# Editing a helical minibinder against an Actinomadura barstar family protein

An aspartate next to a tryptophan, at the start of a helix, is the landmark of this site on a barstar family protein from Actinomadura. Around it lie other acidic residues, a hydrophobic patch and the protein's C-terminal tail.

Target sequence: MTTPPHWLTLTSDPVRAAVDGHACRTRAAFFREAARALAFPDYFGHNWDAFLDCLRDLDRPALTVARADELLADEDPRHLAILLGILAEWEVPTTLAAAPERMPVLRTRLAAALP

Starting binder, 88 residues: MSEEEREAKKEEVRRAVERLKEVFAELVRVGGEEGKRHRGRLFERIIRKAEAVLANPEPTEAELRRAYMRVLTYIAVMEEYVAEKRAQ

In silico complex, binder last:
């Protein structure tokens, strides 16, 4: 990936993140942290279908992730691809932050996962 | 990209579309009319986008990749709905 899509911003600048990738290395942890940060309802089912529903119910959703090089890093790469596919389809403004020295790792994972 | 490579990638998209149709049929089976209303419009949207790329005589490699990965994304989403319904 050489140029990120228009809905996606990569940065090494400090951010006010909704979630911390370090706390979201697994799918289960990501769903817990996203539900808290985006105020998903208590009946959220902690799966990608439920995530799509809750995300689509938000008014102008946006996602900012600190330490994004760690996001879903303990999962099969297909899970990051599913997340990015959902964000891409609905053009959810997304900021992925990583330290400069971790940016190459993040960019490699994105090249494989972005649609 | 050669014409042979293009046709091979189109075939990958066609197979993924057939898989999505199968998963959606299962989604309707386990979810009934509620399941159909839940994802029917999304299903139609994703199929329409994939078919548009397949109908293009000269899609780019990027367009074919995007179509393929989009279909795979929603196969996964719908499979998780099905799995959740069967666990209830």
């Amino acid at each position: 990936m050489t140029t990120p899509p228009h809905w996606l911003t990569l940065t090494s600048d400090p951010v006010r993140a909704a979630v911390d990738g370090h706390a979201c290395r697994t799918r289960a942890a990501f769903f817990r942290e996203a539900a808290r940060a985006l105020a998903f309802p208590d009946y959220f089912g902690h799966n990608w279908d439920a995530f799509l529903d809750c995300l689509r119910d938000l008014d102008r959703p946006a996602l900012t992730v600190a330490r994004a090089d760690e996001l879903l890093a303990d999962e099969d790469p297909r899970h990051l691809a599913i997340l990015l596919g959902i964000l891409a389809e609905w053009e959810v403004p997304t900021t992925l932050a990583a330290a400069p020295e971790r940016m190459p790792v993040l960019r490699t994972r994105l090249a494989a996962a972005l649609p | 990209m050669s014409e042979e490579e293009r046709e091979a990638k189109k075939e990958e998209v066609r197979r993924a579309v057939e898989r999505l149709k199968e998963v959606f049929a299962e989604l309707v089976r386990v979810g009934g009319e509620e399941g159909k209303r839940h994802r029917g419009r999304l299903f139609e949207r994703i199929i329409r986008k994939a078919e548009a790329v397949l109908a293009n005589p000269e899609p780019t490699e990027a367009e074919l990749r995007r179509a393929y990965m989009r279909v795979l994304t929603y196969i996964a989403v719908m499979e998780e709905y099905v799995a959740e319904k069967r666990a209830q």

All structures and binding outcomes here were predicted by computation, and none came from an assay.

In the starting model, His38 and Arg39 on the binder's second helix met target Asp49, the landmark aspartate, and Asp53. Binder Arg45, Lys49 and Arg70 paired with target Glu89. The binder's third helix ran from Arg65 and Met69, against the target's tail, to Glu80, beside target Arg27 and Trp48. Every edit was in the binder, and each variant was built on and compared with the best design so far.

## Methionine in place of Arg39, alanine in place of Arg65, aspartate in place of Glu80

With Met39, Ala65 and Asp80 together, predicted binding was sharply reduced, and the model found no reliable pose. Arg39 had formed salt bridges with target Asp49 and Asp53, and Arg65 had hydrogen-bonded to the tail's backbone. Neither replacement side chain could do that work, though the loss could not be assigned to any single edit.

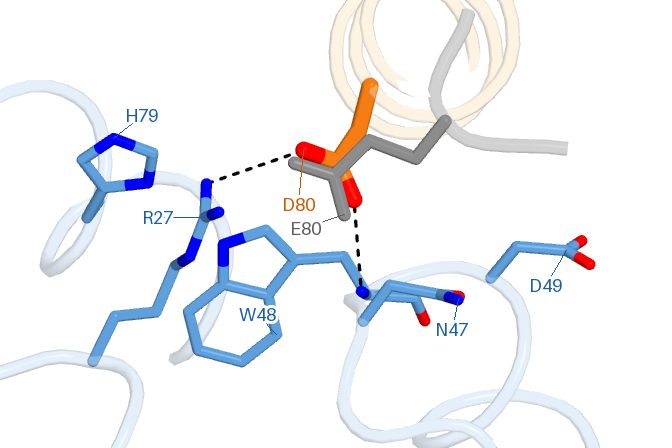
Aspartate in place of Glu80 near target Arg27, Asn47 and Trp48, with the old side chain gray, the new one orange and target residues blue. Each close-up shows one of several predicted models, with close polar atoms joined by dashes; only those that persist from model to model count as bonds in the text.

## Aspartate in place of Glu80

Aspartate in place of Glu80, on its own, improved predicted binding. The shorter acid kept the salt bridge to target Arg27, the packing against Asn47 and Trp48, and the hydrogen bond to the Trp48 backbone. Binder Thr73 gained contact with target Ile82, and binder Val77 with target Trp48, while binder Arg66 eased off the tail. Perhaps the shorter side chain let the helix sit closer. Asp80 was carried forward.

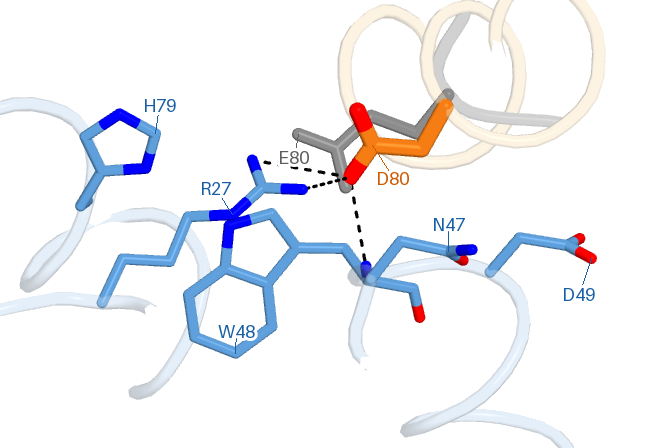
Aspartate in place of Glu80, with target Arg27, Asn47, Trp48 and Asp49.

## Methionine in place of Leu42 and Arg45, leucine in place of Val77

The variant with Met42, Met45 and Leu77 was far less likely to bind, by the model, and had no dependable pose. Leu42 had only grazed target Leu52, and Arg45 had paired with target Glu89. Val77 had fitted against target Trp48 and Asp49, where leucine may have been too large, but it was never tested alone.

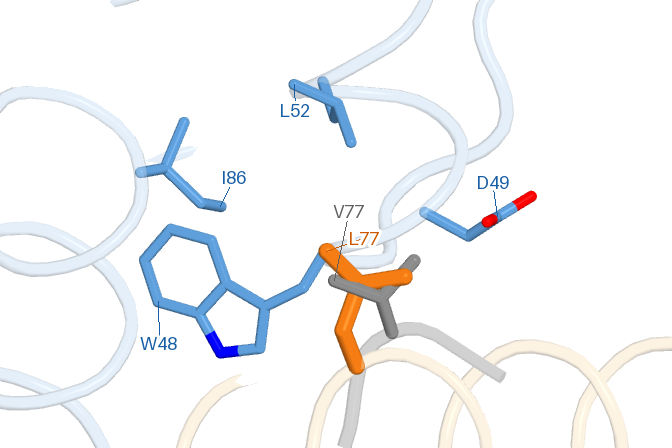
Leucine in place of Val77, with target Trp48, Asp49, Leu52 and Ile86.

## Phenylalanine in place of Leu42

Predicted affinity was lower with phenylalanine in place of Leu42. The ring reached target Leu52, Arg56 and Trp90, far more than leucine had touched. However, binder Tyr74 lost its hydrogen bond to target Trp90, and binder Arg39 came near the like charge of target Arg56. The extra bulk may have disturbed its neighbors more than it helped.

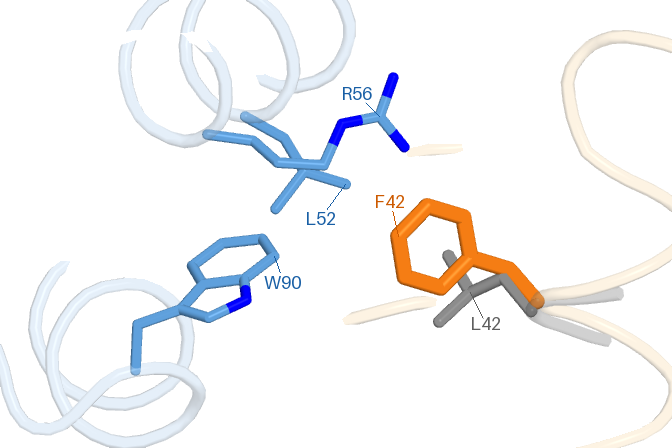
Phenylalanine in place of Leu42, with target Leu52, Arg56 and Trp90.

## Serine in place of Arg39

Serine in place of Arg39 greatly weakened the modelled interaction, leaving no trustworthy pose. The arginine had bridged to target Asp49 and Asp53 and hydrogen-bonded to the Asp49 backbone. Serine has neither the reach nor the charge, so this acidic patch appeared to need a long, basic partner.

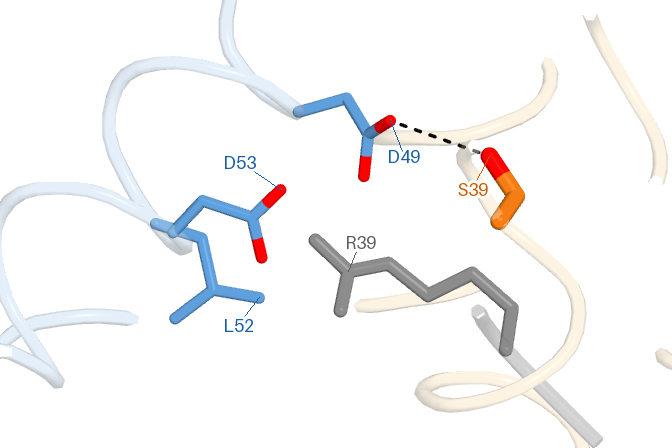
Serine in place of Arg39, with target Asp49, Leu52 and Asp53.

## Serine in place of Glu84

Serine in place of Glu84 left predicted binding essentially unchanged. Both side chains merely brushed target Asn47 from the binder's third helix, so the glutamate probably contributed little. The edit was not kept.

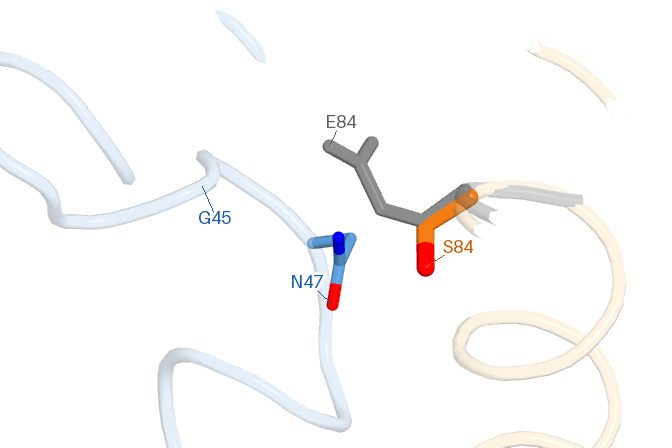
Serine in place of Glu84, with target Gly45 and Asn47.

## Lysine in place of Val77, tryptophan in place of Asp80, leucine in place of Glu84

The modelled interface deteriorated badly with Lys77, Trp80 and Leu84, and no convincing pose emerged. Lysine put a long, charged chain where valine had packed against target Trp48, and tryptophan removed the acid facing target Arg27. Either could have crowded the site.

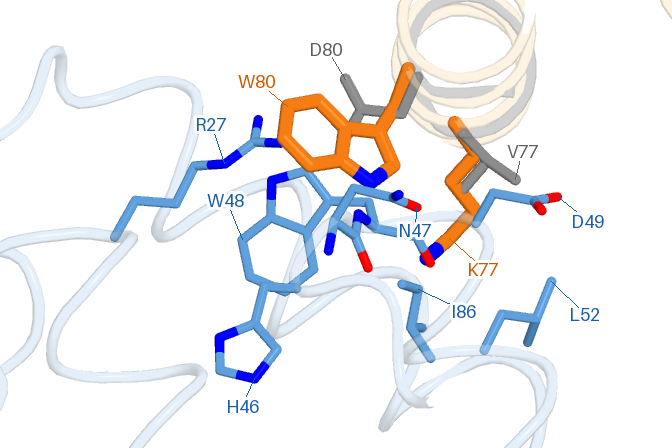
Lysine in place of Val77 and tryptophan in place of Asp80, laid onto the earlier design's pose near target Arg27, Trp48 and Asp49.

## Asparagine in place of Met69

Predicted affinity was much lower with asparagine in place of Met69. Methionine had lain across target Ala113, Leu114 and Pro115, whereas the short, polar asparagine reached only Pro115. Binder Arg65 also lost its hydrogen bonds to the backbone of target Ala111, Ala112 and Leu114. Methionine's packing may have held the tail where the arginine could reach it.

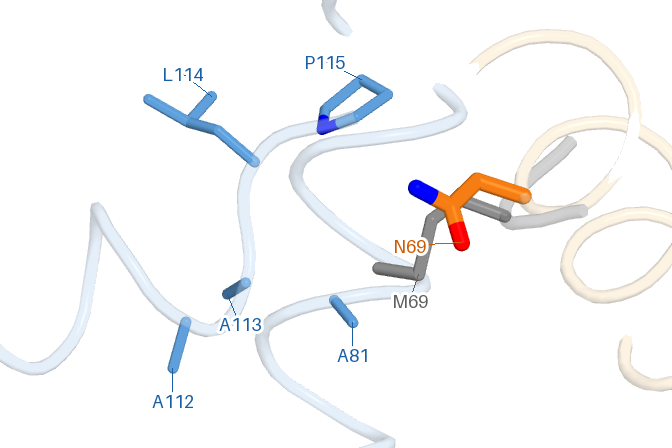
Asparagine in place of Met69, with target Ala113, Leu114 and Pro115.

## Alanine in place of His38

Alanine in place of His38 made the design much less likely to bind, by the model. The histidine's hydrogen bond to target Asp49 vanished, and alanine made no lasting contact. Binder Val77 also left target Trp48, and binder Arg39 approached target Arg56. The histidine seemed to help position the binder over the acidic patch.

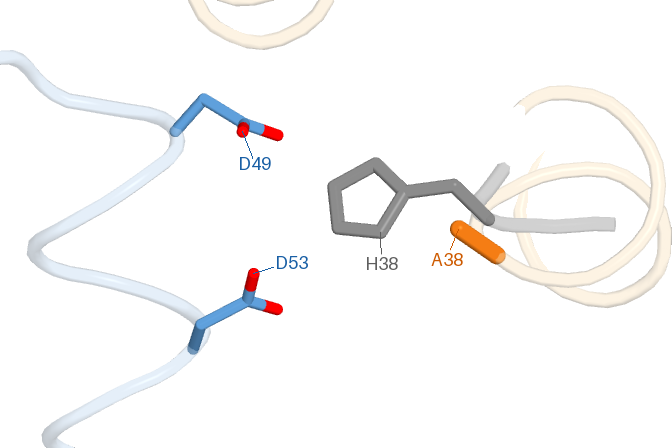
Alanine in place of His38, with target Asp49 and Asp53.

## Tyrosine in place of Thr73

The modelled interaction became far weaker with tyrosine in place of Thr73. Threonine had nestled against target Ile82 and Gly85. Tyrosine traded Ile82 for target Ala81 and hydrogen-bonded to the backbone of target Ala113, but binder Met69 lost its packing on Ala113 and Pro115, and binder Arg65 also left Pro115. The ring apparently intruded on their hold on the tail.

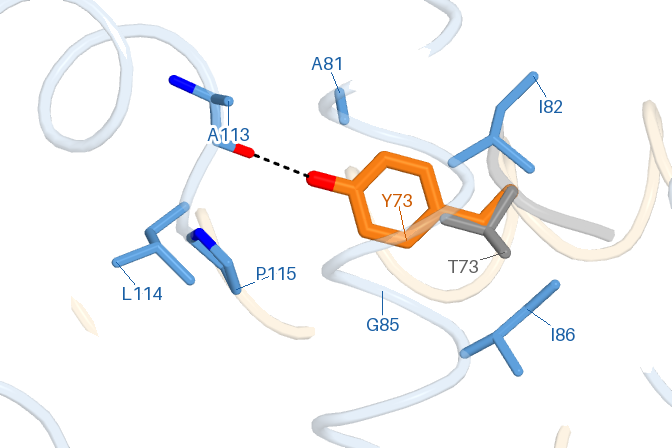
Tyrosine in place of Thr73, with target Ala81, Ile82, Gly85 and Ala113.

## Serine in place of Thr60

Predicted affinity stayed about level with serine in place of Thr60. This binder loop position made no persistent contact with the target in either form, and the conservative edit was not retained.

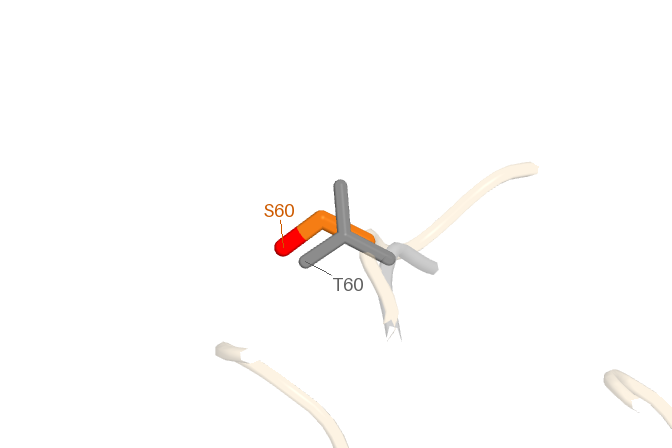
Serine in place of Thr60, with no target residue close enough to be drawn.

## Isoleucine in place of Arg66 and Ala76, threonine in place of Glu84

Together, Ile66, Ile76 and Thr84 reduced predicted binding substantially. Ile66 packed against target Pro115, Ile76 met target Ile82 as alanine had, and Thr84 gained a hydrogen bond to target Asn47. Binder Asp80, however, lost its salt bridge to target Arg27. Added bulk at position 76 might have propped the helix away, although the contacts did not settle the cause.

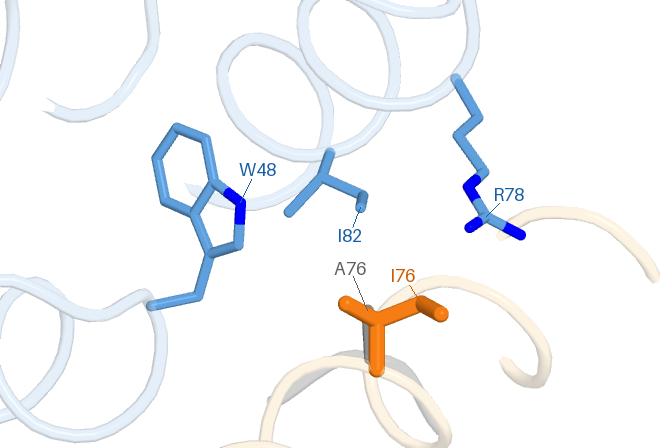
Isoleucine in place of Ala76, with target Trp48, Arg78 and Ile82.

## Leucine in place of Tyr74

With leucine in place of Tyr74, the modelled interaction was about as strong as before. Tyrosine had packed against target Leu52 and Glu89 and hydrogen-bonded to Trp90; leucine kept none of this. Binder Leu42 gained contact with target Trp90, perhaps compensating. The edit was not kept, but it suggested that losing this hydrogen bond did not by itself explain the Phe42 or Ala38 results, where it also disappeared.

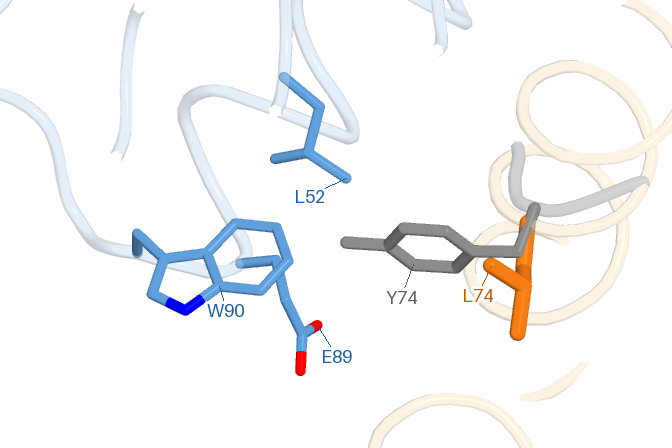
Leucine in place of Tyr74, with target Leu52, Glu89 and Trp90.

## Leucine in place of Arg45, histidine in place of Arg70, phenylalanine in place of Asp80

Predicted affinity fell steeply with Leu45, His70 and Phe80, and the model could not place the binder with confidence. These edits removed the arginines paired with target Glu89 and the acid facing target Arg27. Phenylalanine also could not accept the hydrogen bond from the target's Trp48 backbone. The separate costs remained unknown.

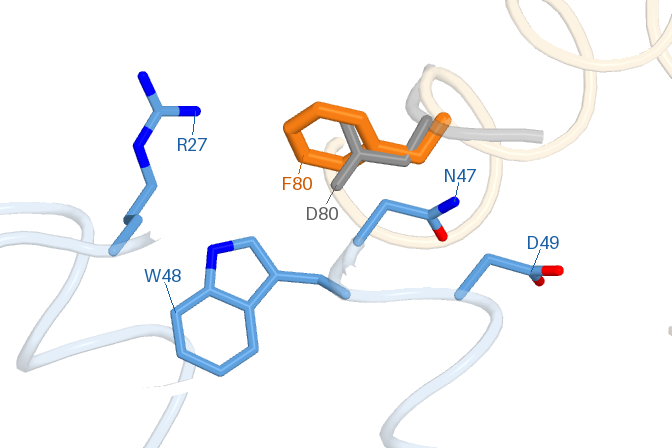
Phenylalanine in place of Asp80, with target Arg27, Asn47, Trp48 and Asp49.

## Glycine in place of Arg45, tyrosine in place of Lys49 and Glu84

The combination of Gly45, Tyr49 and Tyr84 left predicted binding about the same and was not carried forward. Binder positions 45 and 49 gave up their salt bridges to target Glu89, which gained a hydrogen bond from binder Tyr74; Tyr84 only skimmed target Asn47. The bridges therefore looked dispensable. Binder Asp80 also lost its bridge to target Arg27, and binder Arg39 neared target Arg56, so neither shift alone seemed to explain earlier losses.

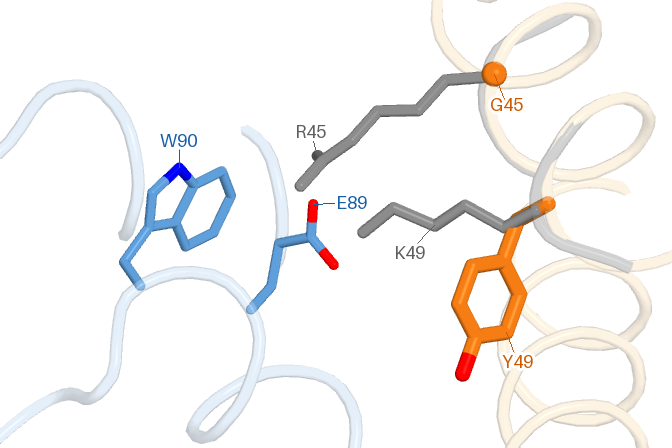
Glycine in place of Arg45 and tyrosine in place of Lys49, with target Glu89 and Trp90.

## Phenylalanine in place of Thr73, tyrosine in place of Asp80, asparagine in place of Tyr81

By the model, the variant with Phe73, Tyr80 and Asn81 was far less likely to bind, and its pose was unresolved. Rings replaced small side chains facing target Gly85 and Trp48, while the ring that had rested on target Asp49 was removed. Crowding was plausible, given the Tyr73 result, but unproven.

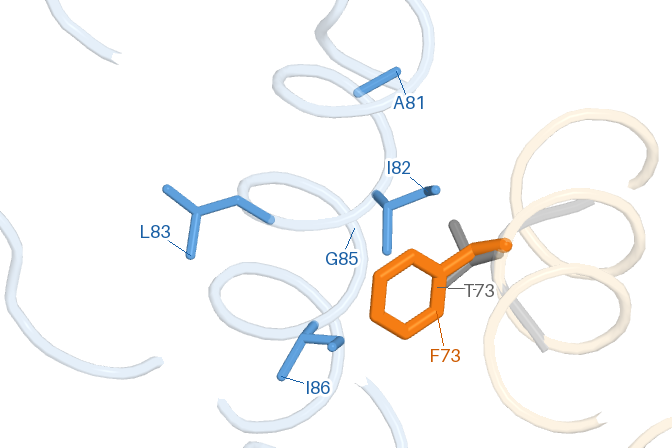
Phenylalanine in place of Thr73, laid onto the earlier design's pose near target Ala81, Ile82, Gly85 and Ile86.

## Glycine in place of His38, glutamate in place of Arg45, histidine in place of Tyr81

With Gly38, Glu45 and His81, the modelled interface deteriorated severely. His81 still packed against target Asp49, but Gly38 and Glu45 made no stable contacts. The pose shifted, costing binder Arg39 its hydrogen bond to the target's Asp49 backbone and binder Arg65 those to target Ala111 and Ala112. The result echoed Ala38, and repulsion between Glu45 and target Glu89 may have contributed.

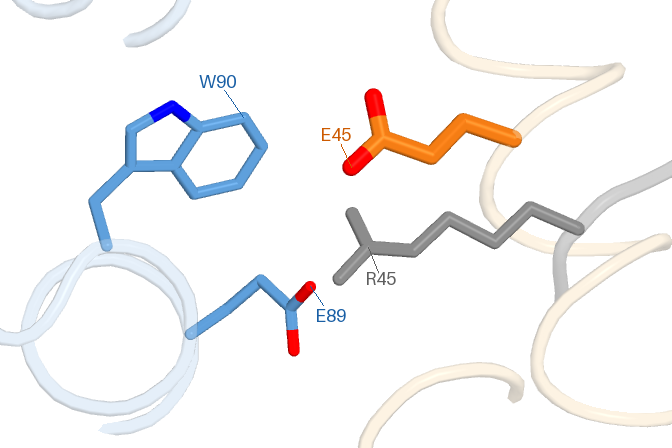
Glutamate in place of Arg45, with target Glu89 and Trp90.

## Methionine in place of Arg45, valine in place of Ile47, alanine in place of Arg66

Predicted affinity was higher with Met45, Val47 and Ala66. Methionine packed against target Glu89 instead of forming a salt bridge, and alanine packed against target Pro115, which arginine had scarcely reached. Binder position 47 stayed off the interface. Trading long, charged side chains for nonpolar contacts may have helped, but no edit could be credited alone. All were carried forward.

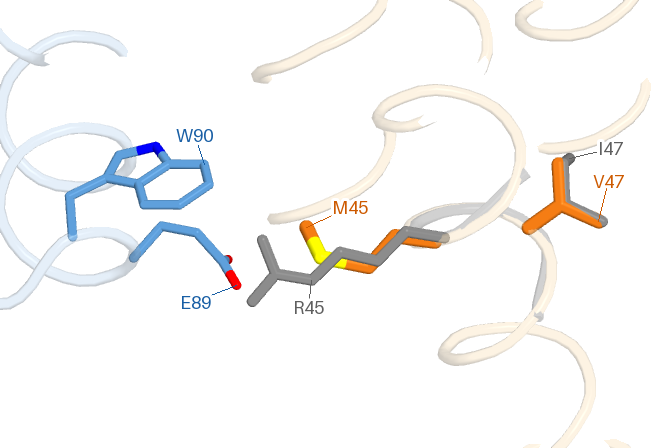
Methionine in place of Arg45 and valine in place of Ile47, with target Glu89 and Trp90.

## What this target wants from a binder

That last variant, carrying Met45, Val47, Ala66 and Asp80, was the best overall. Its predicted binding was far better than the starting design's, and its interface was modelled with confidence.

Final binder: MSEEEREAKKEEVRRAVERLKEVFAELVRVGGEEGKRHRGRLFEMIVRKAEAVLANPEPTEAELRAAYMRVLTYIAVMEDYVAEKRAQ

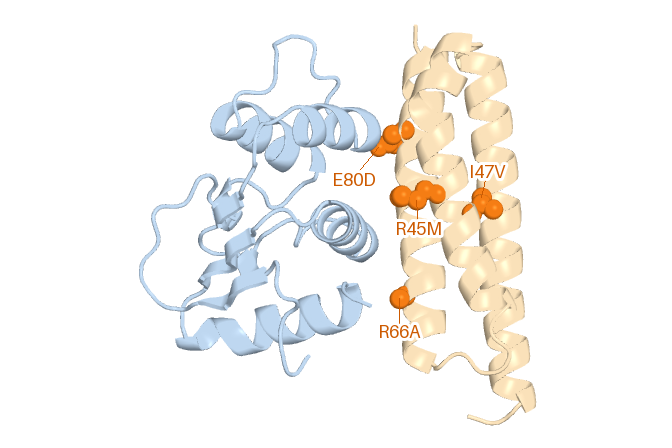
The final complex, with the target pale blue, the binder pale orange and side chains that differ from the start as orange spheres.

The predictions favored binder His38 and Arg39, a hydrogen-bonding ring and a long base, facing target Asp49 and Asp53. At the target's tail they favored hydrophobic Met69, alongside Arg65 donating hydrogen bonds to the backbone. Opposite target Arg27 and Trp48, they preferred a short acid, Asp80, to glutamate.

Between these anchors they favored compact side chains: binder Thr73 against target Ile82 and, on evidence from combined edits only, Ala76 and Val77. Target Glu89 did not need every basic partner, though binder Arg70 stayed in every variant that held up. Binder positions 45, 49, 60, 66, 74 and 84 tolerated some substitution.

The predictions argued against trimming His38, Arg39 or Met69, against aromatic rings at binder positions 42 and 73, and, less directly, against rings at position 80. New contacts from a larger side chain were no guarantee of better predicted binding when its neighbors lost theirs.